How can a binder grip a helical surface where greasy side chains lie among charged ones? It has to cover the hydrophobic atoms while leaving nearby charges either in water or with a polar partner. That is the problem facing a nanobody at this site on a DUF86 domain-containing protein from Methanomicrobiales. However believable they seem, all structures and binding effects here are computed, not measured.

Target sequence: MNQTDALDLLIQTDTYLQESKEWLLHSYQICSGIGKKSAYSIEEMDAFEALSSRFARSSDILIQQMFRTIGVVELEPGGSVLDRINRAEKMGYIESAHDVRTIREIRNTIVHEYQHSEIIQLFHDLLDTTPILLESIESTHAYIARYQEK

Starting nanobody: QVQLVESGGGLVQPGGSLRLSCAASGFTISRYTMGWFRQDPGKEREFVAALRGRGGETAYADSVKGRFTISRDNAKNTLYLQMNNPKPEDTAVYYCARLVRYSSGLNGFLAIYWGQGTQVTVSS

In silico complex, binder last:
Amino acid sequence: MNQTDALDLLIQTDTYLQESKEWLLHSYQICSGIGKKSAYSIEEMDAFEALSSRFARSSDILIQQMFRTIGVVELEPGGSVLDRINRAEKMGYIESAHDVRTIREIRNTIVHEYQHSEIIQLFHDLLDTTPILLESIESTHAYIARYQEK
Amino acid sequence: QVQLVESGGGLVQPGGSLRLSCAASGFTISRYTMGWFRQDPGKEREFVAALRGRGGETAYADSVKGRFTISRDNAKNTLYLQMNNPKPEDTAVYYCARLVRYSSGLNGFLAIYWGQGTQVTVSS
Repeated sequence: MNQTDALDLLIQTDTYLQESKEWLLHSYQICSGIGKKSAYSIEEMDAFEALSSRFARSSDILIQQMFRTIGVVELEPGGSVLDRINRAEKMGYIESAHDVRTIREIRNTIVHEYQHSEIIQLFHDLLDTTPILLESIESTHAYIARYQEK
Repeated sequence: QVQLVESGGGLVQPGGSLRLSCAASGFTISRYTMGWFRQDPGKEREFVAALRGRGGETAYADSVKGRFTISRDNAKNTLYLQMNNPKPEDTAVYYCARLVRYSSGLNGFLAIYWGQGTQVTVSS
């Protein structure tokens, strides 16, 4: 991929990420109003399942697409997902590699089957971790402004 | 368990100074964005200042810029608000908060943990 194509992909990916962030924020606001409980009503379960889905989508765009594309633009196109997370911290577009690894672990729980006995803990983890995902999306967005200067 | 405990509030004369403290436990404040908000009775909480964990960037509301300074002591895990030249309109309950930034601008912060607040009264 040449540099022009990488810059175009970066801008497109950020557009998708910003759109997904709006839905993630919406679901987070609803679920944070419900709060942590030991049992949830059907409507509350639906709200948290929407949050789960939007968390996974935003996480994948950020970690799988955005970090990789930034690496391509910055001439570091290889590496594992963990290498890209570490680089994101090193370059300053996320606050903490540890926090982003936690985001990825929660995403993996969401996309791989989870037991009903663990769903309450997942919802609590989503409440704890979604603000960190929102922050990581925004800091990455602010970082790439350097490649969008007109 | 995350806890934020404010202290140092009280009565201060206009033109004087006061330093608010926020002792944090359950997390390391230098890794997260921290901030101060204030609230008059019957009003919504108003942003005062924020300090980013990484890089240490600061943001201030226009009404306090140049008079208030946000800082932290990482060894004590404590956030500060130095209030110089306070005015009667600075009278409020002051809250420490752990924040995340989700958008640009002063209203792009979410407070995810709050302290109980400390009263500051600036005599007229």

Residues are numbered sequentially along each chain, not by an antibody scheme.

What does p.Arg54Leu, in the binder's CDR2, do to the starting design? It is predicted to diminish binding. Leucine trades a positive charge for a hydrophobic branch, but neither design has a reliable placement on the target, so no particular contact explains the loss.

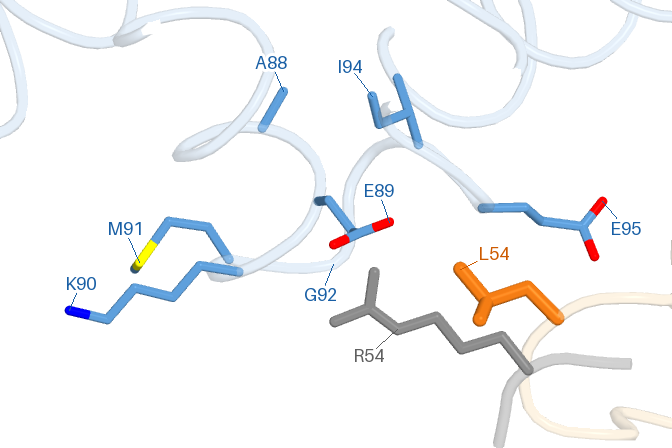
The change p.Arg54Leu near target Glu89, Ile94 and Glu95, with the old side chain in gray, the new one in orange and target residues in blue. Each close-up shows one of several predicted models, with close polar atoms joined by dashes; only those that persist from model to model count as bonds in the text.

How does p.Tyr113Arg, in CDR3, fare? Computed binding goes down. An aromatic ring gives way to a flexible cation, and where the nanobody sits remains uncertain.

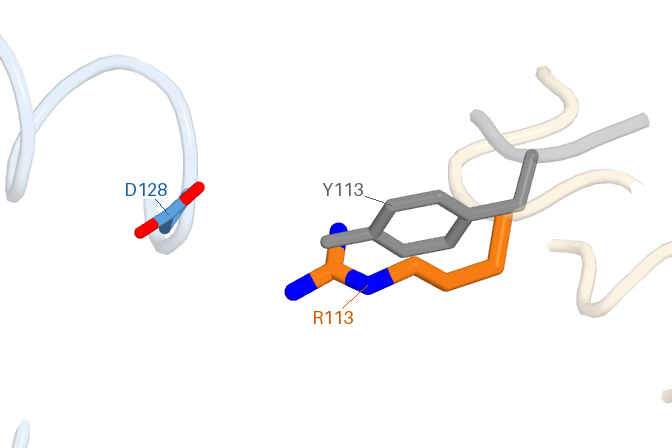
The change p.Tyr113Arg beside target Asp128.

What if p.Arg54Glu reverses a charge in CDR2? This variant is predicted to bind more weakly than the start. Like leucine, glutamate removes arginine's charge and side-chain hydrogen-bond donors, which may matter, though there is no dependable complex to inspect.

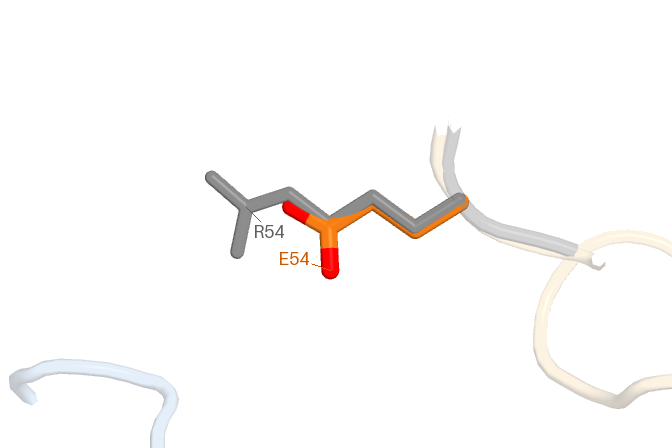
The change p.Arg54Glu, with the old binder laid onto the new pose and no target residue near enough to draw.

Does CDR3 benefit from p.Arg101Tyr? No, the result is a predicted loss. A long, charged side chain becomes a stiff, neutral ring, with no trustworthy contacts before or after.

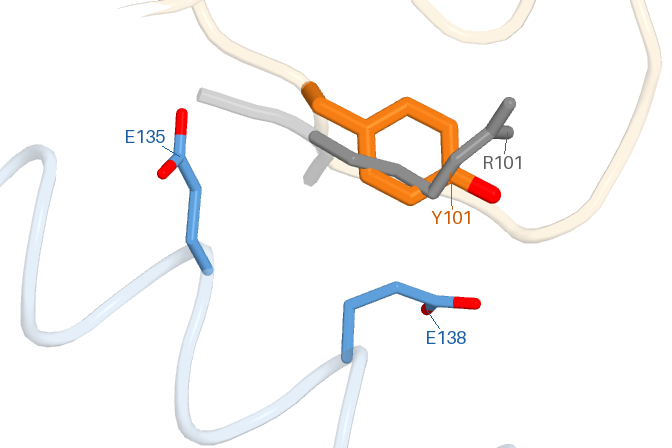
The change p.Arg101Tyr with target Glu135 and Glu138.

What comes of pairing p.Arg54Gly in CDR2 with p.Asn107Ser in CDR3? Computed binding goes down, and the placement stays unresolved. Either smaller residue could be responsible, although every variant lacking the binder's Arg54 has now fallen behind the start.

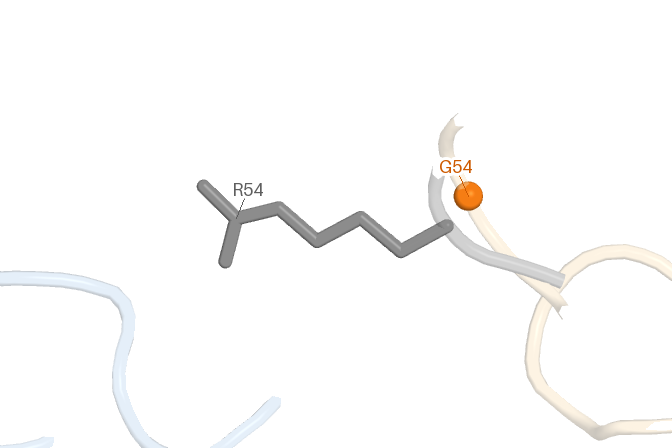
The change p.Arg54Gly, with the old binder overlaid on the new pose and no target residue within drawing range.

How about p.Arg101Lys, which keeps the positive charge? Predicted binding is essentially unchanged, still without a convincing pose. Set beside tyrosine, this suggests that a flexible cation suits the position. The starting sequence remains the best design so far.

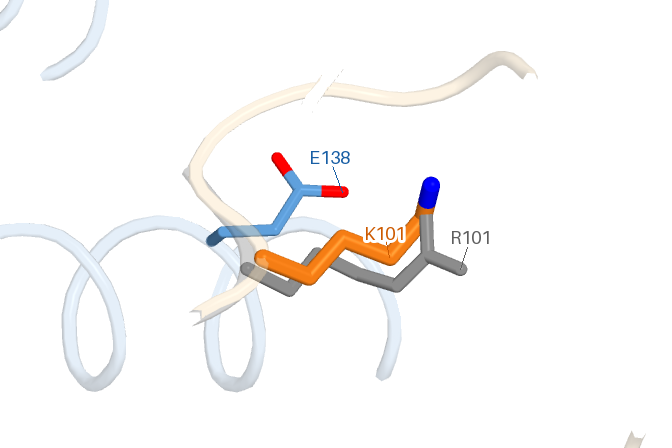
The change p.Arg101Lys beside target Glu138.

What happens in CDR1 with p.Tyr32His? The change is predicted to boost binding and is carried forward. With tyrosine the nanobody has no settled placement; with histidine it has one, in which the smaller, more polar ring just grazes target Asp99. So faint a contact hardly explains the gain, and an effect on loop shape is one possibility.

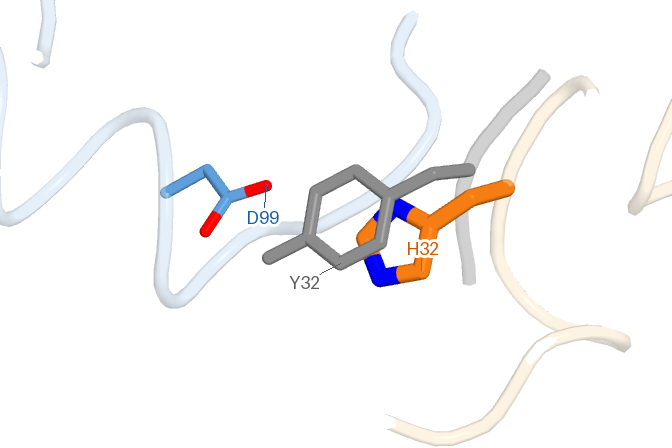
The change p.Tyr32His beside target Asp99.

How does this new design respond to p.Tyr102Ser with p.Leu110Ile, both in CDR3? It is predicted to bind more weakly. Beforehand, the binder's Tyr102 rests against target Leu25 and makes a backbone hydrogen bond to target Lys21, while its Leu110 brushes target Tyr28 and Leu134. Afterward the placement is uncertain. Serine is probably too small and polar to cover Leu25, but the altered branching at binder position 110 could also contribute.

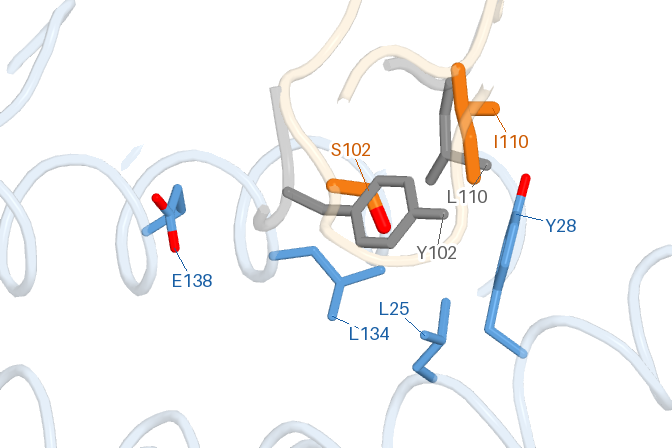
The changes p.Tyr102Ser and p.Leu110Ile laid onto the earlier pose, with target Leu25, Tyr28, Leu134 and Glu138.

What does p.Ile112Tyr do, further along CDR3? It brings a large predicted gain, making this the best design so far. Both side chains lie against target Pro131, so the contact differences are elsewhere. The binder's Tyr113 gains a hydrogen bond to target Asp128 and its Tyr102 now reaches target Leu134, while its Arg101 stops packing against target Glu138. Aromatic rings stack well on proline, and this one may seat the loop so that other residues meet their partners.

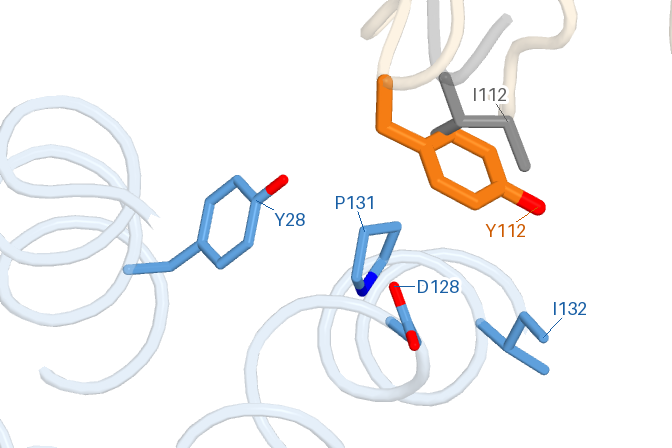
The change p.Ile112Tyr among target Tyr28, Asp128, Pro131 and Ile132.

What is the effect of one extra carbon in CDR3, through p.Val100Leu? Computed binding goes down sharply. Valine nestles against target Pro131 and Glu135, whereas the leucine variant cannot be placed reliably. Both residues are hydrophobic, so shape is the likely issue: a longer side chain may hold the loop away from the helix.

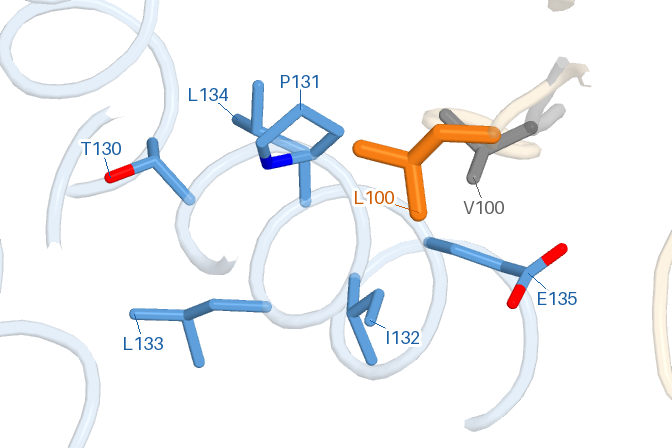
The change p.Val100Leu laid onto the earlier pose, with the target stretch from Thr130 to Glu135.

And if CDR3 takes p.Val100Asp together with p.Ser103Gln? The pair is predicted to diminish binding greatly. The valine's packing and the serine's light touch on target Glu138 give way to an ill-defined complex. Aspartate would put a negative charge beside target Glu135, a plausible cost, though its effect cannot be separated from glutamine's.

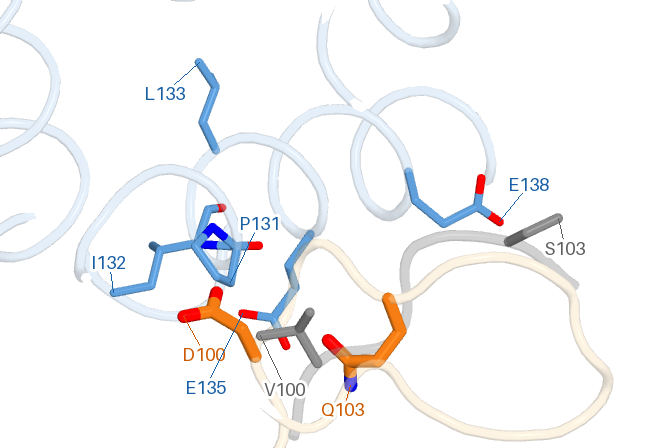
The changes p.Val100Asp and p.Ser103Gln laid onto the earlier pose, near target Pro131, Glu135 and Glu138.

Where do p.Leu99Ile and p.Tyr102Ile, both in CDR3, lead? The variant is predicted to bind more tightly, and both changes are kept. Binder position 99 has no lasting contact with the target in either form. The binder's Ile102 preserves tyrosine's backbone hydrogen bond to target Lys21 and its packing against target Leu25 and Leu134. A ring is therefore unnecessary for these contacts, and an aliphatic side chain is a natural partner for leucines. The unchanged contacts do not reveal which change supplies the gain.

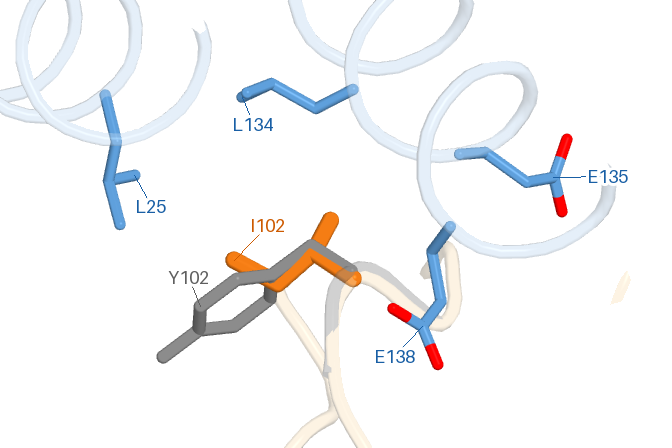
The change p.Tyr102Ile with target Leu25, Leu134, Glu135 and Glu138.

How does p.Arg101Tyr behave in this updated loop? It gives a large predicted loss. Arginine only skims target Leu134, Glu135 and Glu138, yet with tyrosine the nanobody has no clear placement. Attraction between a positive side chain and the nearby glutamates would fit both tyrosine results, as well as the earlier tolerance of lysine.

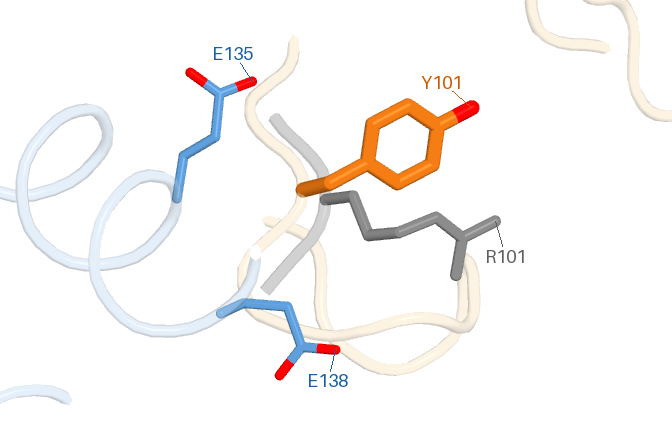
The change p.Arg101Tyr laid onto the earlier pose, beside target Glu135 and Glu138.

What follows when p.Val100Leu is combined with p.Ser103Lys? This variant is predicted to bind far more weakly than the best design so far. The arrangement with valine against target Pro131 and Glu135, and serine just reaching target Glu138, is no longer reliably found. Lysine could in principle pair with that last glutamate, but leucine alone already gives a large predicted loss, so lysine's own effect is unknown.

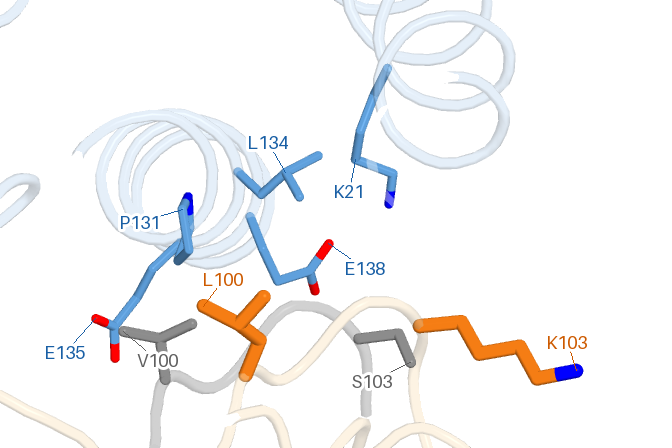
The changes p.Val100Leu and p.Ser103Lys with target Lys21, Pro131, Leu134, Glu135 and Glu138.

What if p.Tyr112Ile restores the original residue at that position? Computed binding goes down, so tyrosine stays. Isoleucine still lies against target Pro131, but the hydrogen bond from binder Tyr113 to target Asp128 disappears. That bond comes and goes with the ring at binder position 112, supporting the idea that the ring positions its neighbor.

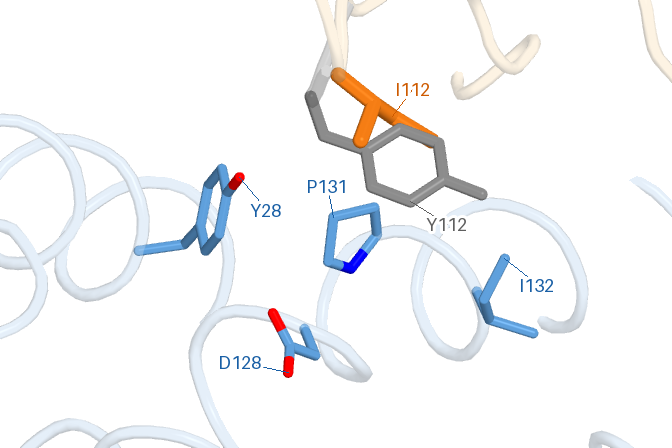
The change p.Tyr112Ile among target Tyr28, Asp128, Pro131 and Ile132.

The best design overall carries p.Tyr32His, p.Leu99Ile, p.Tyr102Ile and p.Ile112Tyr. It is predicted to bind far more tightly than the start, and its interface is modelled with confidence.

Final nanobody: QVQLVESGGGLVQPGGSLRLSCAASGFTISRHTMGWFRQDPGKEREFVAALRGRGGETAYADSVKGRFTISRDNAKNTLYLQMNNPKPEDTAVYYCARIVRISSGLNGFLAYYWGQGTQVTVSS

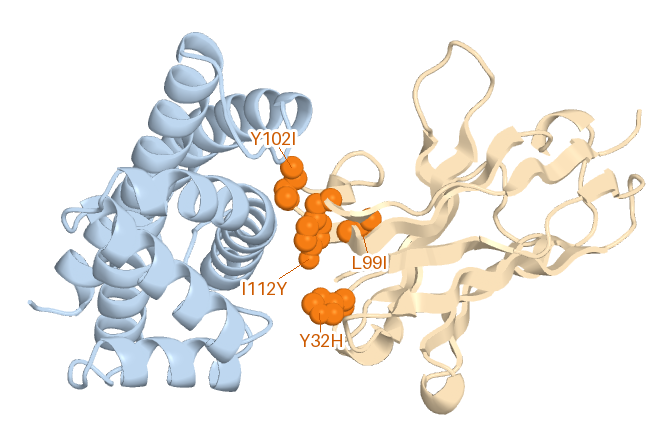
The whole final complex, with the target in pale blue, the binder in pale orange and side chains that differ from the start as orange spheres.

What, then, does this target want from a binder? The predictions favor a CDR3 that fits hydrophobic side chains closely to its helices. The binder's compact Val100 meets target Pro131 and Glu135, its Ile102 covers target Leu25 and Leu134, its Leu110 lies against target Tyr28 and Pro131, and its aromatic Tyr112 rests on the same proline.

Polar partners complete the modelled interface. The binder's Tyr113 hydrogen-bonds to target Asp128, and its Ile102 makes a backbone hydrogen bond to target Lys21. In CDR2, Arg52 forms a salt bridge with target Glu95, while Arg54 hydrogen-bonds to that residue's backbone. Histidine at binder position 32 and a flexible cation at 101 are also favored, despite their faint contacts.

The predictions argue against lengthening the binder's Val100 to leucine, replacing its Arg54, or placing tyrosine at 101, isoleucine at 112 or arginine at 113. Aspartate at 100 and serine at 102 also look unfavorable, with less certainty, because each appears only alongside another change.